# Shaping a minibinder against a Pyrococcus kukulkanii nucleotidyltransferase

The target was a nucleotidyltransferase family protein from Pyrococcus kukulkanii.

Target sequence: MLNPKTRELKRFLNFLTLYPKLSQLREEWIEGLGIYGSFSRGENKEGSDVDIWIYTQEEDMIRVAKFQRKLRDTLKREVDLLVLTPKKIERLKKEDPIFLL

Starting binder sequence: SMEAKAERFLANAPPEPLRAFDRVLEAERRARRFEDAERVFEAQLAFLRELAKSGDLRDLLGDRGEEIIRLYERTIARGEASQFFLRLPPFLQ

All structures and outcomes here were computed predictions, and none was checked by experiment.

## The helical face and the C-terminal loop

The first variant, Leu61Phe in the binder's fourth helix, ranked about the same as the starting design. Leucine and phenylalanine both lay against target Leu13 and Leu16. The larger ring found no new partner on this hydrophobic patch, and leucine stayed.

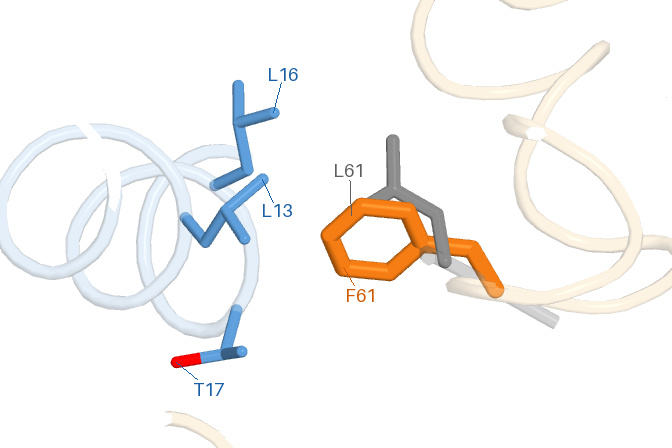
Leu61Phe, with the old side chain in gray, the new one in orange, and target Leu13, Leu16 and Thr17 in blue. Only one of the repeated predictions is pictured each time, with dashes for its possible hydrogen bonds; some don't hold up in repeat predictions, and the text doesn't count them.

Leu92Pro, near the end of the binder's C-terminal loop, left the modelled interface essentially unchanged. Leucine had only grazed target Leu100, and proline made similarly slight contact with target Lys93, so there was probably little to gain or lose. The starting design remained the best design so far.

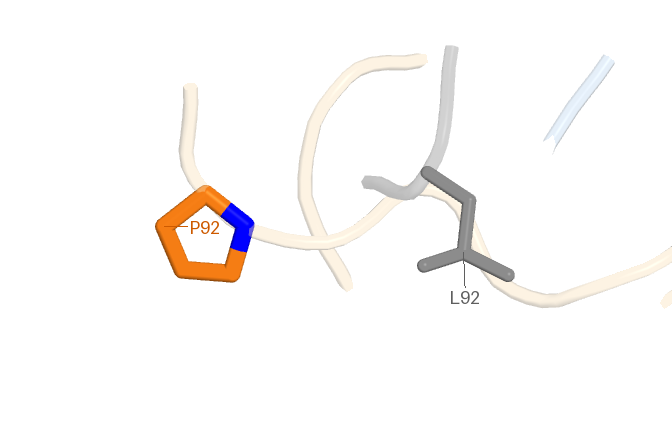
Leu92Pro, with the old binder overlaid on the new pose and no target residue near enough to draw.

Tyr72Lys, in the binder's fifth helix, made no appreciable difference to the ranking and was not kept. Tyrosine had touched target Leu16 and Tyr19, whereas lysine reached only Tyr19. Binder Leu48 picked up contact with Leu16, which may have compensated.

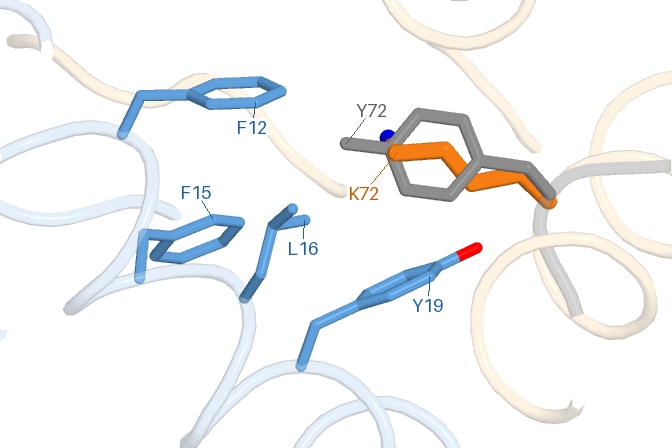
Tyr72Lys beside target Phe12, Phe15, Leu16 and Tyr19.

## The loop beside target Arg11 and Arg26

With Leu86Thr, in the binder's C-terminal loop, the modelled interface improved. Leucine had rested against target Arg11 and Phe12. Threonine kept the Phe12 contact, added target Phe15 and formed a hydrogen bond to Arg11. A compact side chain with both a hydroxyl and a methyl group plausibly suited this meeting of a charged residue and aromatic rings. Leu86Thr was carried forward.

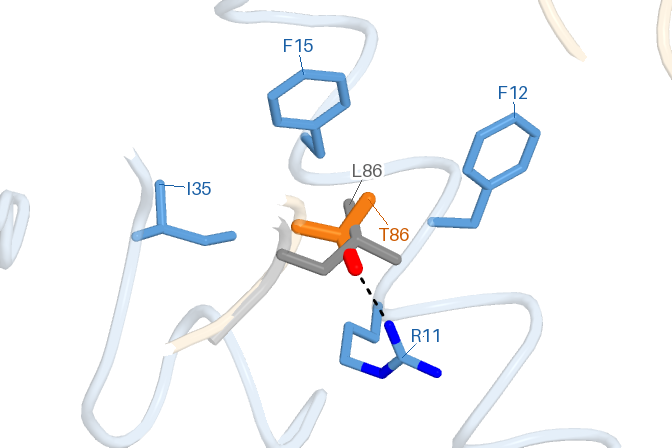
Leu86Thr among target Arg11, Phe12, Phe15 and Ile35.

Gln83Tyr, earlier in the same loop, ranked level with the best design so far and was set aside. Glutamine had leaned on target Arg26 and hydrogen-bonded to it, while its backbone bonded to that of target Leu33. Tyrosine preserved the backbone pairing, spread over target Arg26, Ile30, Glu31 and Leu33, and exchanged the Arg26 hydrogen bond for one to the backbone of target Leu25. A broader footprint alone brought no predicted benefit.

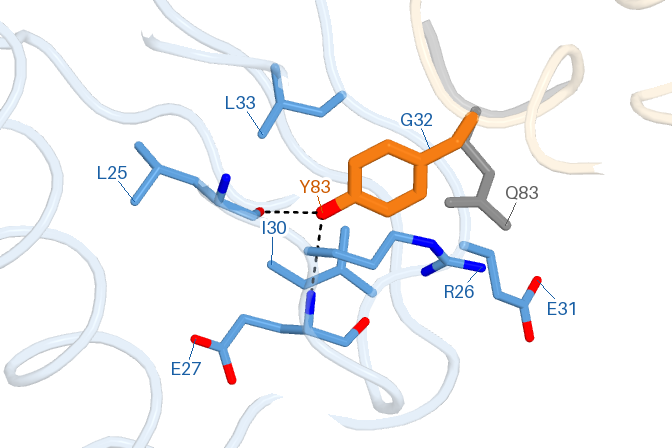
Gln83Tyr with target residues including Leu25, Arg26, Ile30, Glu31 and Leu33.

The Gln83Ala variant was predicted to bind more tightly. Alanine gave up the hydrogen bond to target Arg26 but still touched that residue and paired with the backbone of target Leu33. Binder Phe84 now reached Leu33 too, and the backbone of binder Tyr72 bonded to target Tyr19, although binder Leu61 lost target Leu13. The small side chain may have let the loop settle more closely. Gln83Ala joined Leu86Thr in the best design so far.

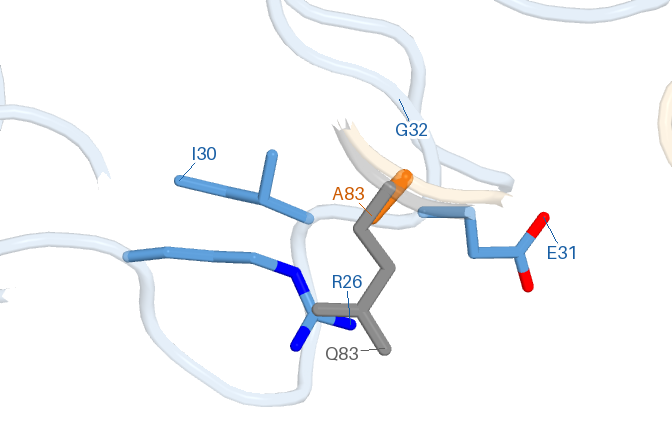
Gln83Ala near target Arg26, Ile30, Glu31 and Gly32.

Ala83Glu ranked worse, so alanine stayed. Glutamate retained alanine's contacts and added a salt bridge to target Arg26, but the Phe84 and Tyr72 interactions that the binder had gained with alanine disappeared. Glutamine, tyrosine and glutamate all offered interactions unavailable to alanine without matching it, which suggested that the fit of the surrounding chain mattered more here than an extra polar bond.

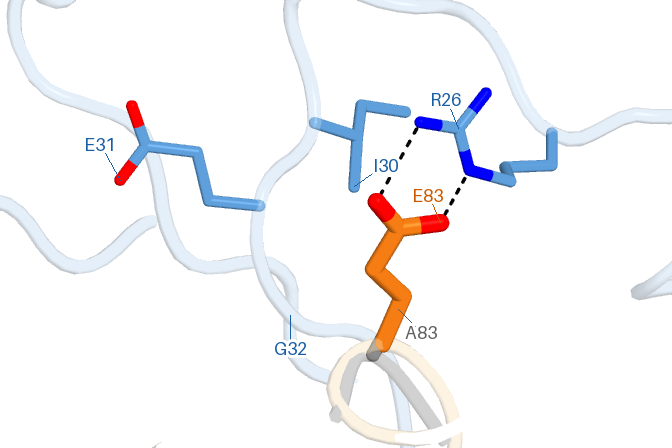
Ala83Glu near target Arg26, Ile30, Glu31 and Gly32.

## The helices facing target Tyr19 and Glu8

The modelled interface deteriorated sharply with Thr75Ile, in the binder's fifth helix. Threonine had hydrogen-bonded to target Tyr19, whereas isoleucine, which has no hydroxyl, merely brushed Tyr19 and target Ser23. The backbone hydrogen bonds from binder Leu71 and Tyr72 to Tyr19 vanished as well. The bulkier, nonpolar side chain appeared to dismantle a polar network around this tyrosine.

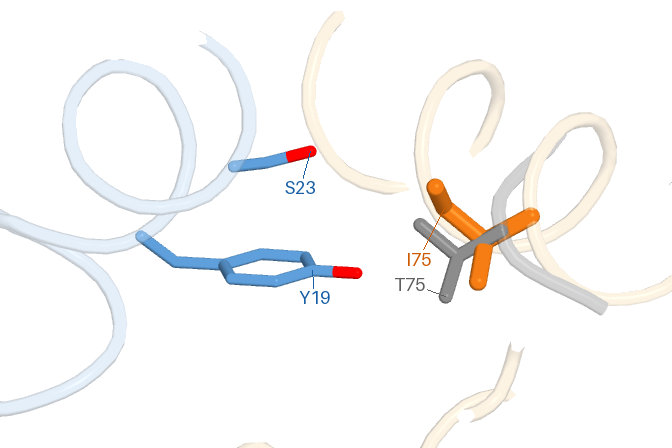
Thr75Ile next to target Tyr19 and Ser23.

Glu28Arg, a charge reversal in the binder's second helix, ranked far worse. Glutamate had formed a salt bridge with target Arg11 while lying near the like-charged target Glu8. Arginine inverted this arrangement, pairing with Glu8 and sitting close to Arg11. Binder Thr86 also lost its hydrogen bond to Arg11 and its contact with target Phe12, so the cost may have come from disturbing the whole neighbourhood of Arg11.

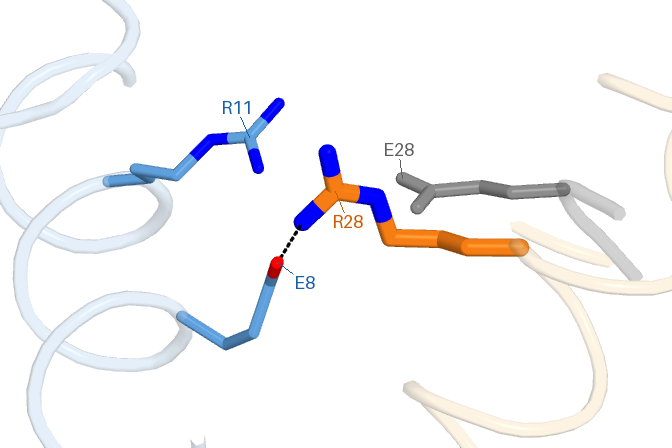
Glu28Arg with target Glu8 and Arg11.

With Leu71Phe, in the fifth helix, the binder was predicted to bind much more weakly. Leucine had nestled against target Tyr19 and Pro20, with its backbone hydrogen-bonded to Tyr19. Phenylalanine touched both and reached target Ser23, but that hydrogen bond was lost, along with those from binder Tyr72 and Thr75. As with Thr75Ile, added bulk seemed to upset the geometry around Tyr19.

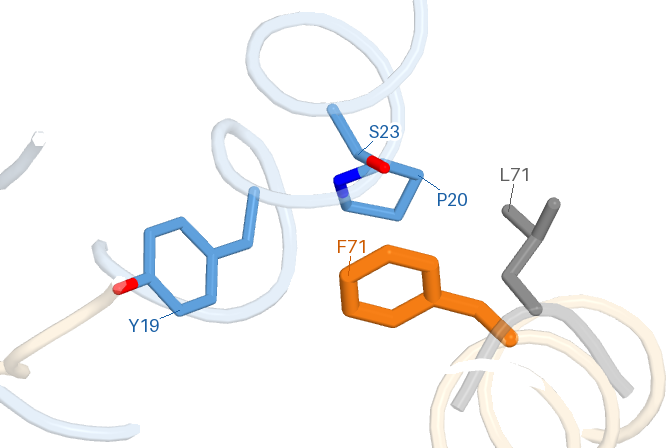
Leu71Phe beside target Tyr19, Pro20 and Ser23.

Leu25Ile, in the binder's second helix, left the ranking about where it was and was not adopted. Isoleucine kept leucine's contact with target Glu8 and added target Lys5. Binder Glu28 lost its salt bridge to target Arg11, and binder Thr86 lost its hydrogen bond to the same residue. Their loss at no net cost cautioned against treating either bond as indispensable.

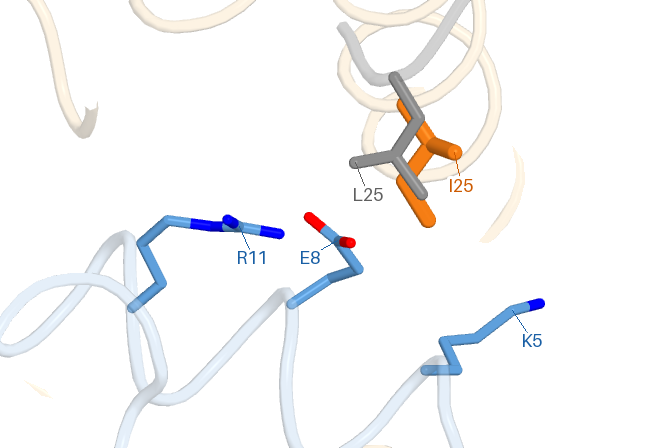
Leu25Ile facing target Lys5, Glu8 and Arg11.

## Around target Arg11 and Trp53

Arg87Met, in the binder's C-terminal loop, caused the modelled interface to deteriorate. Arginine had lain against target Arg11 despite their shared positive charge. Methionine kept the backbone hydrogen bond to target Trp53 but lost the Arg11 contact, and binder Phe84 slipped away from target Leu33. Arginine side chains can stack against each other, so the contact may have been worth more than the repulsion cost.

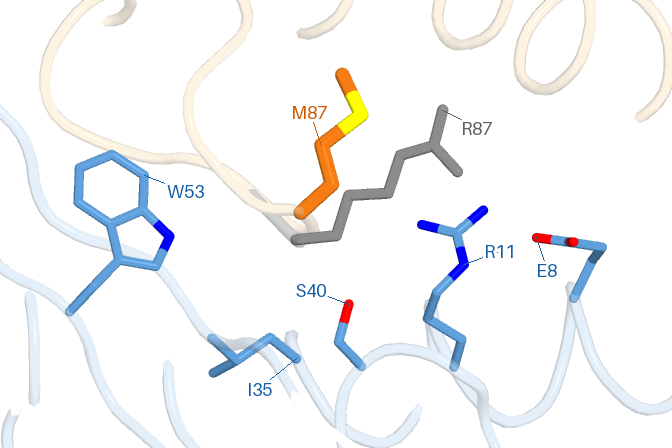
Arg87Met among target Glu8, Arg11, Ile35, Ser40 and Trp53.

The Leu25Pro variant was predicted to bind more weakly. Where leucine had sat against target Glu8, proline hardly reached it, and more distant interactions went too, including the salt bridge from binder Glu80 to target Arg26. Proline lacks the backbone amide hydrogen that helices rely on. Since isoleucine had been tolerated here, distortion of the binder's second helix was a plausible cause.

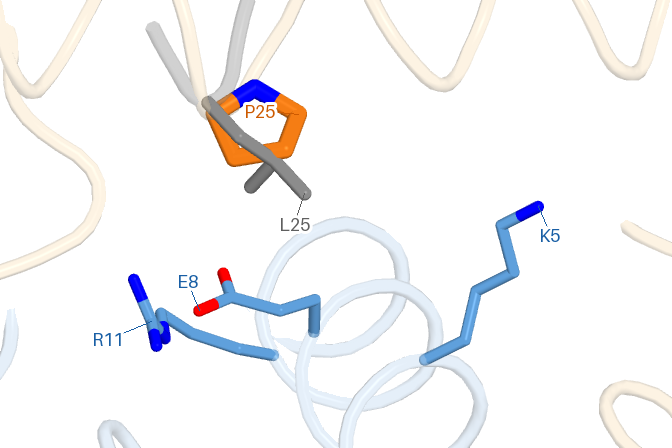
Leu25Pro facing target Lys5, Glu8 and Arg11.

Leu88Gln, in the binder's C-terminal loop, ranked worse than the best design so far. Leucine had fitted against a hydrophobic cluster of target Trp53, Leu84 and Leu100. Glutamine maintained the backbone pairing with target Ile35 and made a hydrogen bond to the backbone of Leu100, but gave up the nonpolar contacts. The new polar bond apparently could not repay that loss.

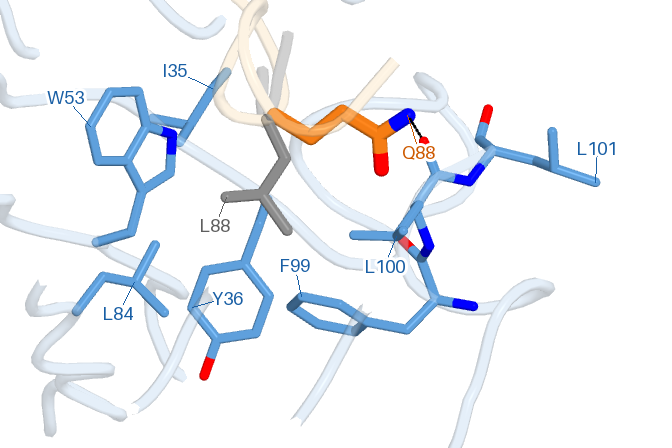
Leu88Gln with target residues including Ile35, Trp53, Leu84 and Leu100.

With Thr86Phe, in the same loop, the modelled interface deteriorated. Phenylalanine still touched target Arg11 and Phe15 and reached target Ile35, but lost threonine's hydrogen bond to Arg11 and its contact with target Phe12. The backbones of binder Leu71 and Tyr72 also let go of target Tyr19. Threonine had now outranked both leucine and phenylalanine, consistent with a site that preferred a small, partly polar residue.

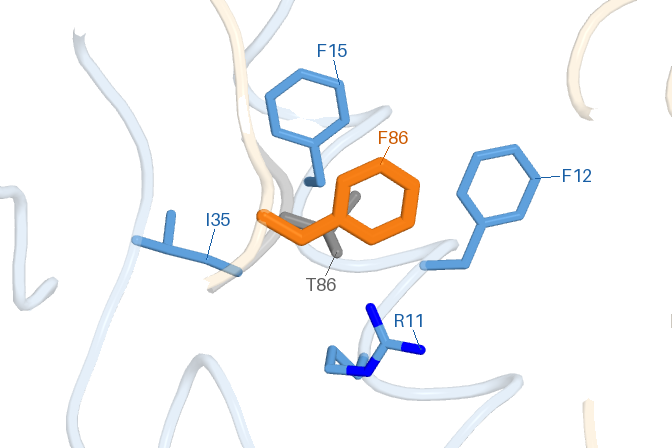
Thr86Phe among target Arg11, Phe12, Phe15 and Ile35.

## The binder's fifth and first helices

Leu71Gln ranked on a par with the best design so far, and leucine was retained. Glutamine reproduced leucine's contacts with target Tyr19 and Pro20, including the backbone hydrogen bond to Tyr19. Set beside Leu71Phe, this suggested that the position could be polar or nonpolar, provided its shape allowed that bond.

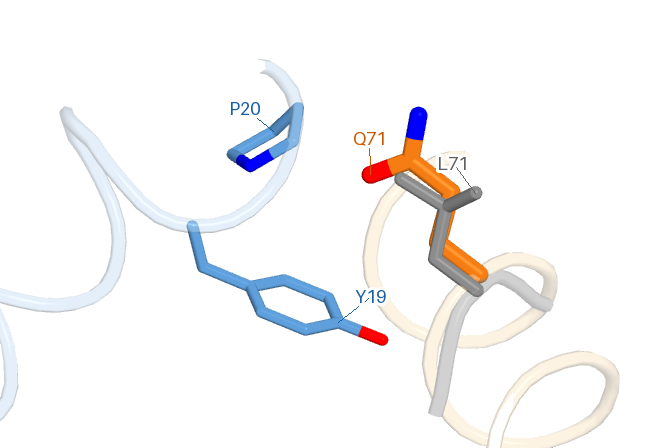
Leu71Gln beside target Tyr19 and Pro20.

The Tyr72Leu variant was predicted to bind far more weakly. Leucine still touched target Tyr19 but lost target Leu16, and neither it nor binder Leu71 kept a backbone hydrogen bond to Tyr19. Lysine had also lost Leu16 without a penalty, so the disturbed hydrogen bonds were the likelier explanation. Lysine was tested in the starting design, however, which made the comparison imperfect.

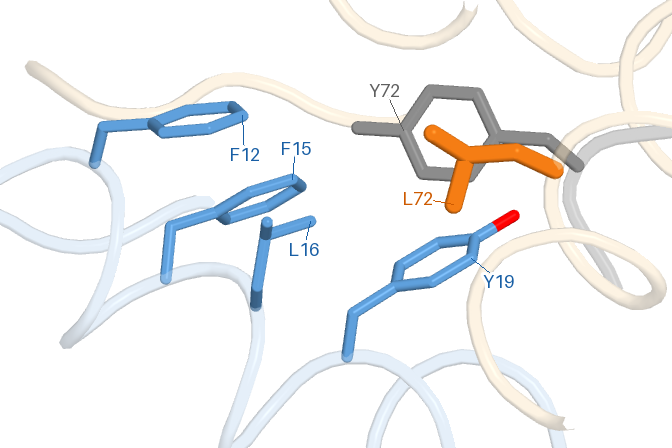
Tyr72Leu beside target Phe12, Phe15, Leu16 and Tyr19.

Phe9Tyr, in the binder's first helix, had no clear effect on the ranking and was not kept. Both rings rested on target Leu9, and the added hydroxyl found no hydrogen-bonding partner on the target.

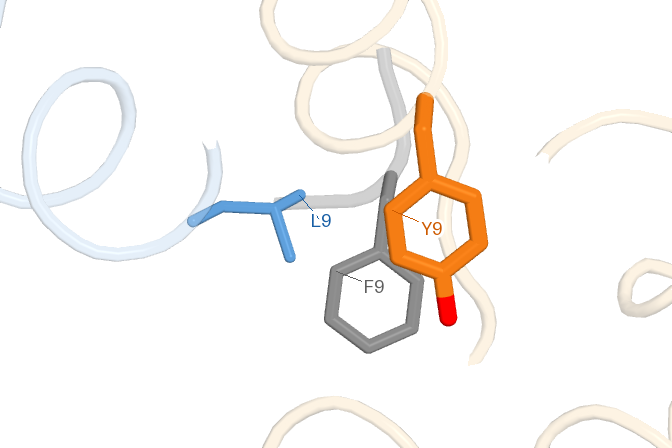
Phe9Tyr next to target Leu9.

The modelled interface held steady with Leu10Ala, in the same helix. Leucine had covered target Lys5, Thr6 and Leu9, whereas alanine only skimmed Thr6. Binder Glu7 and Phe21 gained contacts with target Leu2 and Phe12, respectively, but the contacts did not clearly explain why the truncation was tolerated. Leucine remained in place.

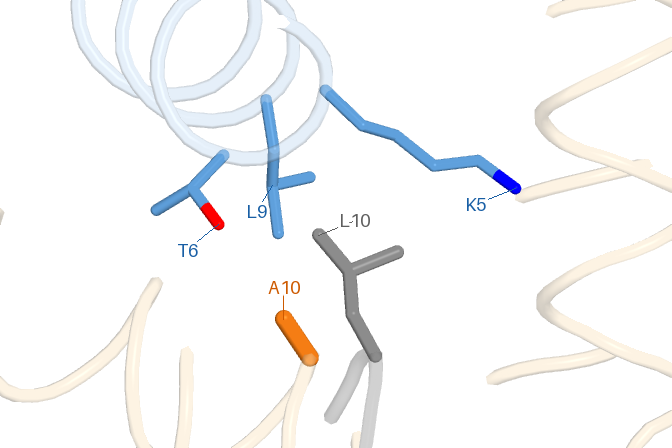
Leu10Ala near target Lys5, Thr6 and Leu9.

## The whole interface

The best design overall was Gln83Ala + Leu86Thr, which ranked far better than the starting design. Each substitution had improved the modelled interface in its own step.

Final binder sequence: SMEAKAERFLANAPPEPLRAFDRVLEAERRARRFEDAERVFEAQLAFLRELAKSGDLRDLLGDRGEEIIRLYERTIARGEASAFFTRLPPFLQ

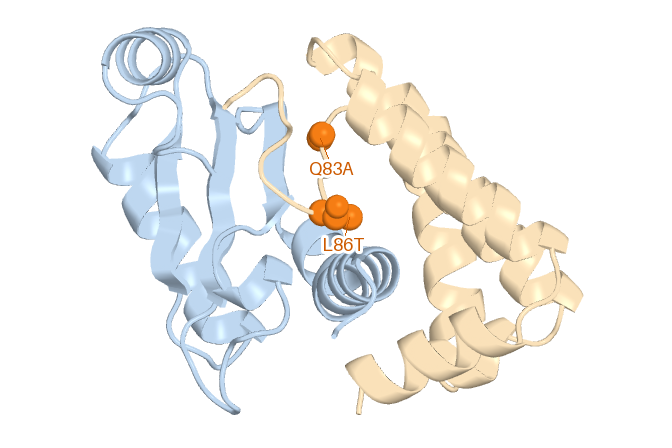
The final complex, with the target in pale blue, the binder in pale orange, and the side chains from Gln83Ala + Leu86Thr as orange spheres.

The predictions favored a binder whose helices covered the target's hydrophobic stripe of Leu9, Phe12, Leu13 and Leu16 while maintaining a polar network around target Tyr19. That network drew on the hydroxyl of binder Thr75 and the backbones of binder residues 71 and 72. It was best served by leucine or glutamine at 71 and tyrosine at 72, although lysine at 72 was tolerated in the starting design. Binder positions 9, 10, 61 and 92 were indifferent to the substitutions tried.

Along the C-terminal loop, the predictions favored backbone pairing with target Leu33 and Ile35. The preferred binder side chains were a small alanine at 83, a compact, hydroxyl-bearing threonine at 86, arginine at 87 against target Arg11, and a hydrophobic leucine at 88 against target Trp53. Binder Phe84 also made extensive contacts, but was never varied. In the second helix, glutamate was preferred at 28, with leucine or isoleucine at 25.

The changes most disfavored by the predictions were a positive charge at binder position 28 and hydrophobic replacements at 71, 72 or 75 that broke the hydrogen bonds to target Tyr19. Proline at 25, glutamate at 83, a large hydrophobic residue at 86, methionine at 87 and glutamine at 88 were also disfavored. A new salt bridge or a wider footprint did not by itself improve the modelled interface, and preserving the fit of neighbouring residues appeared to matter more.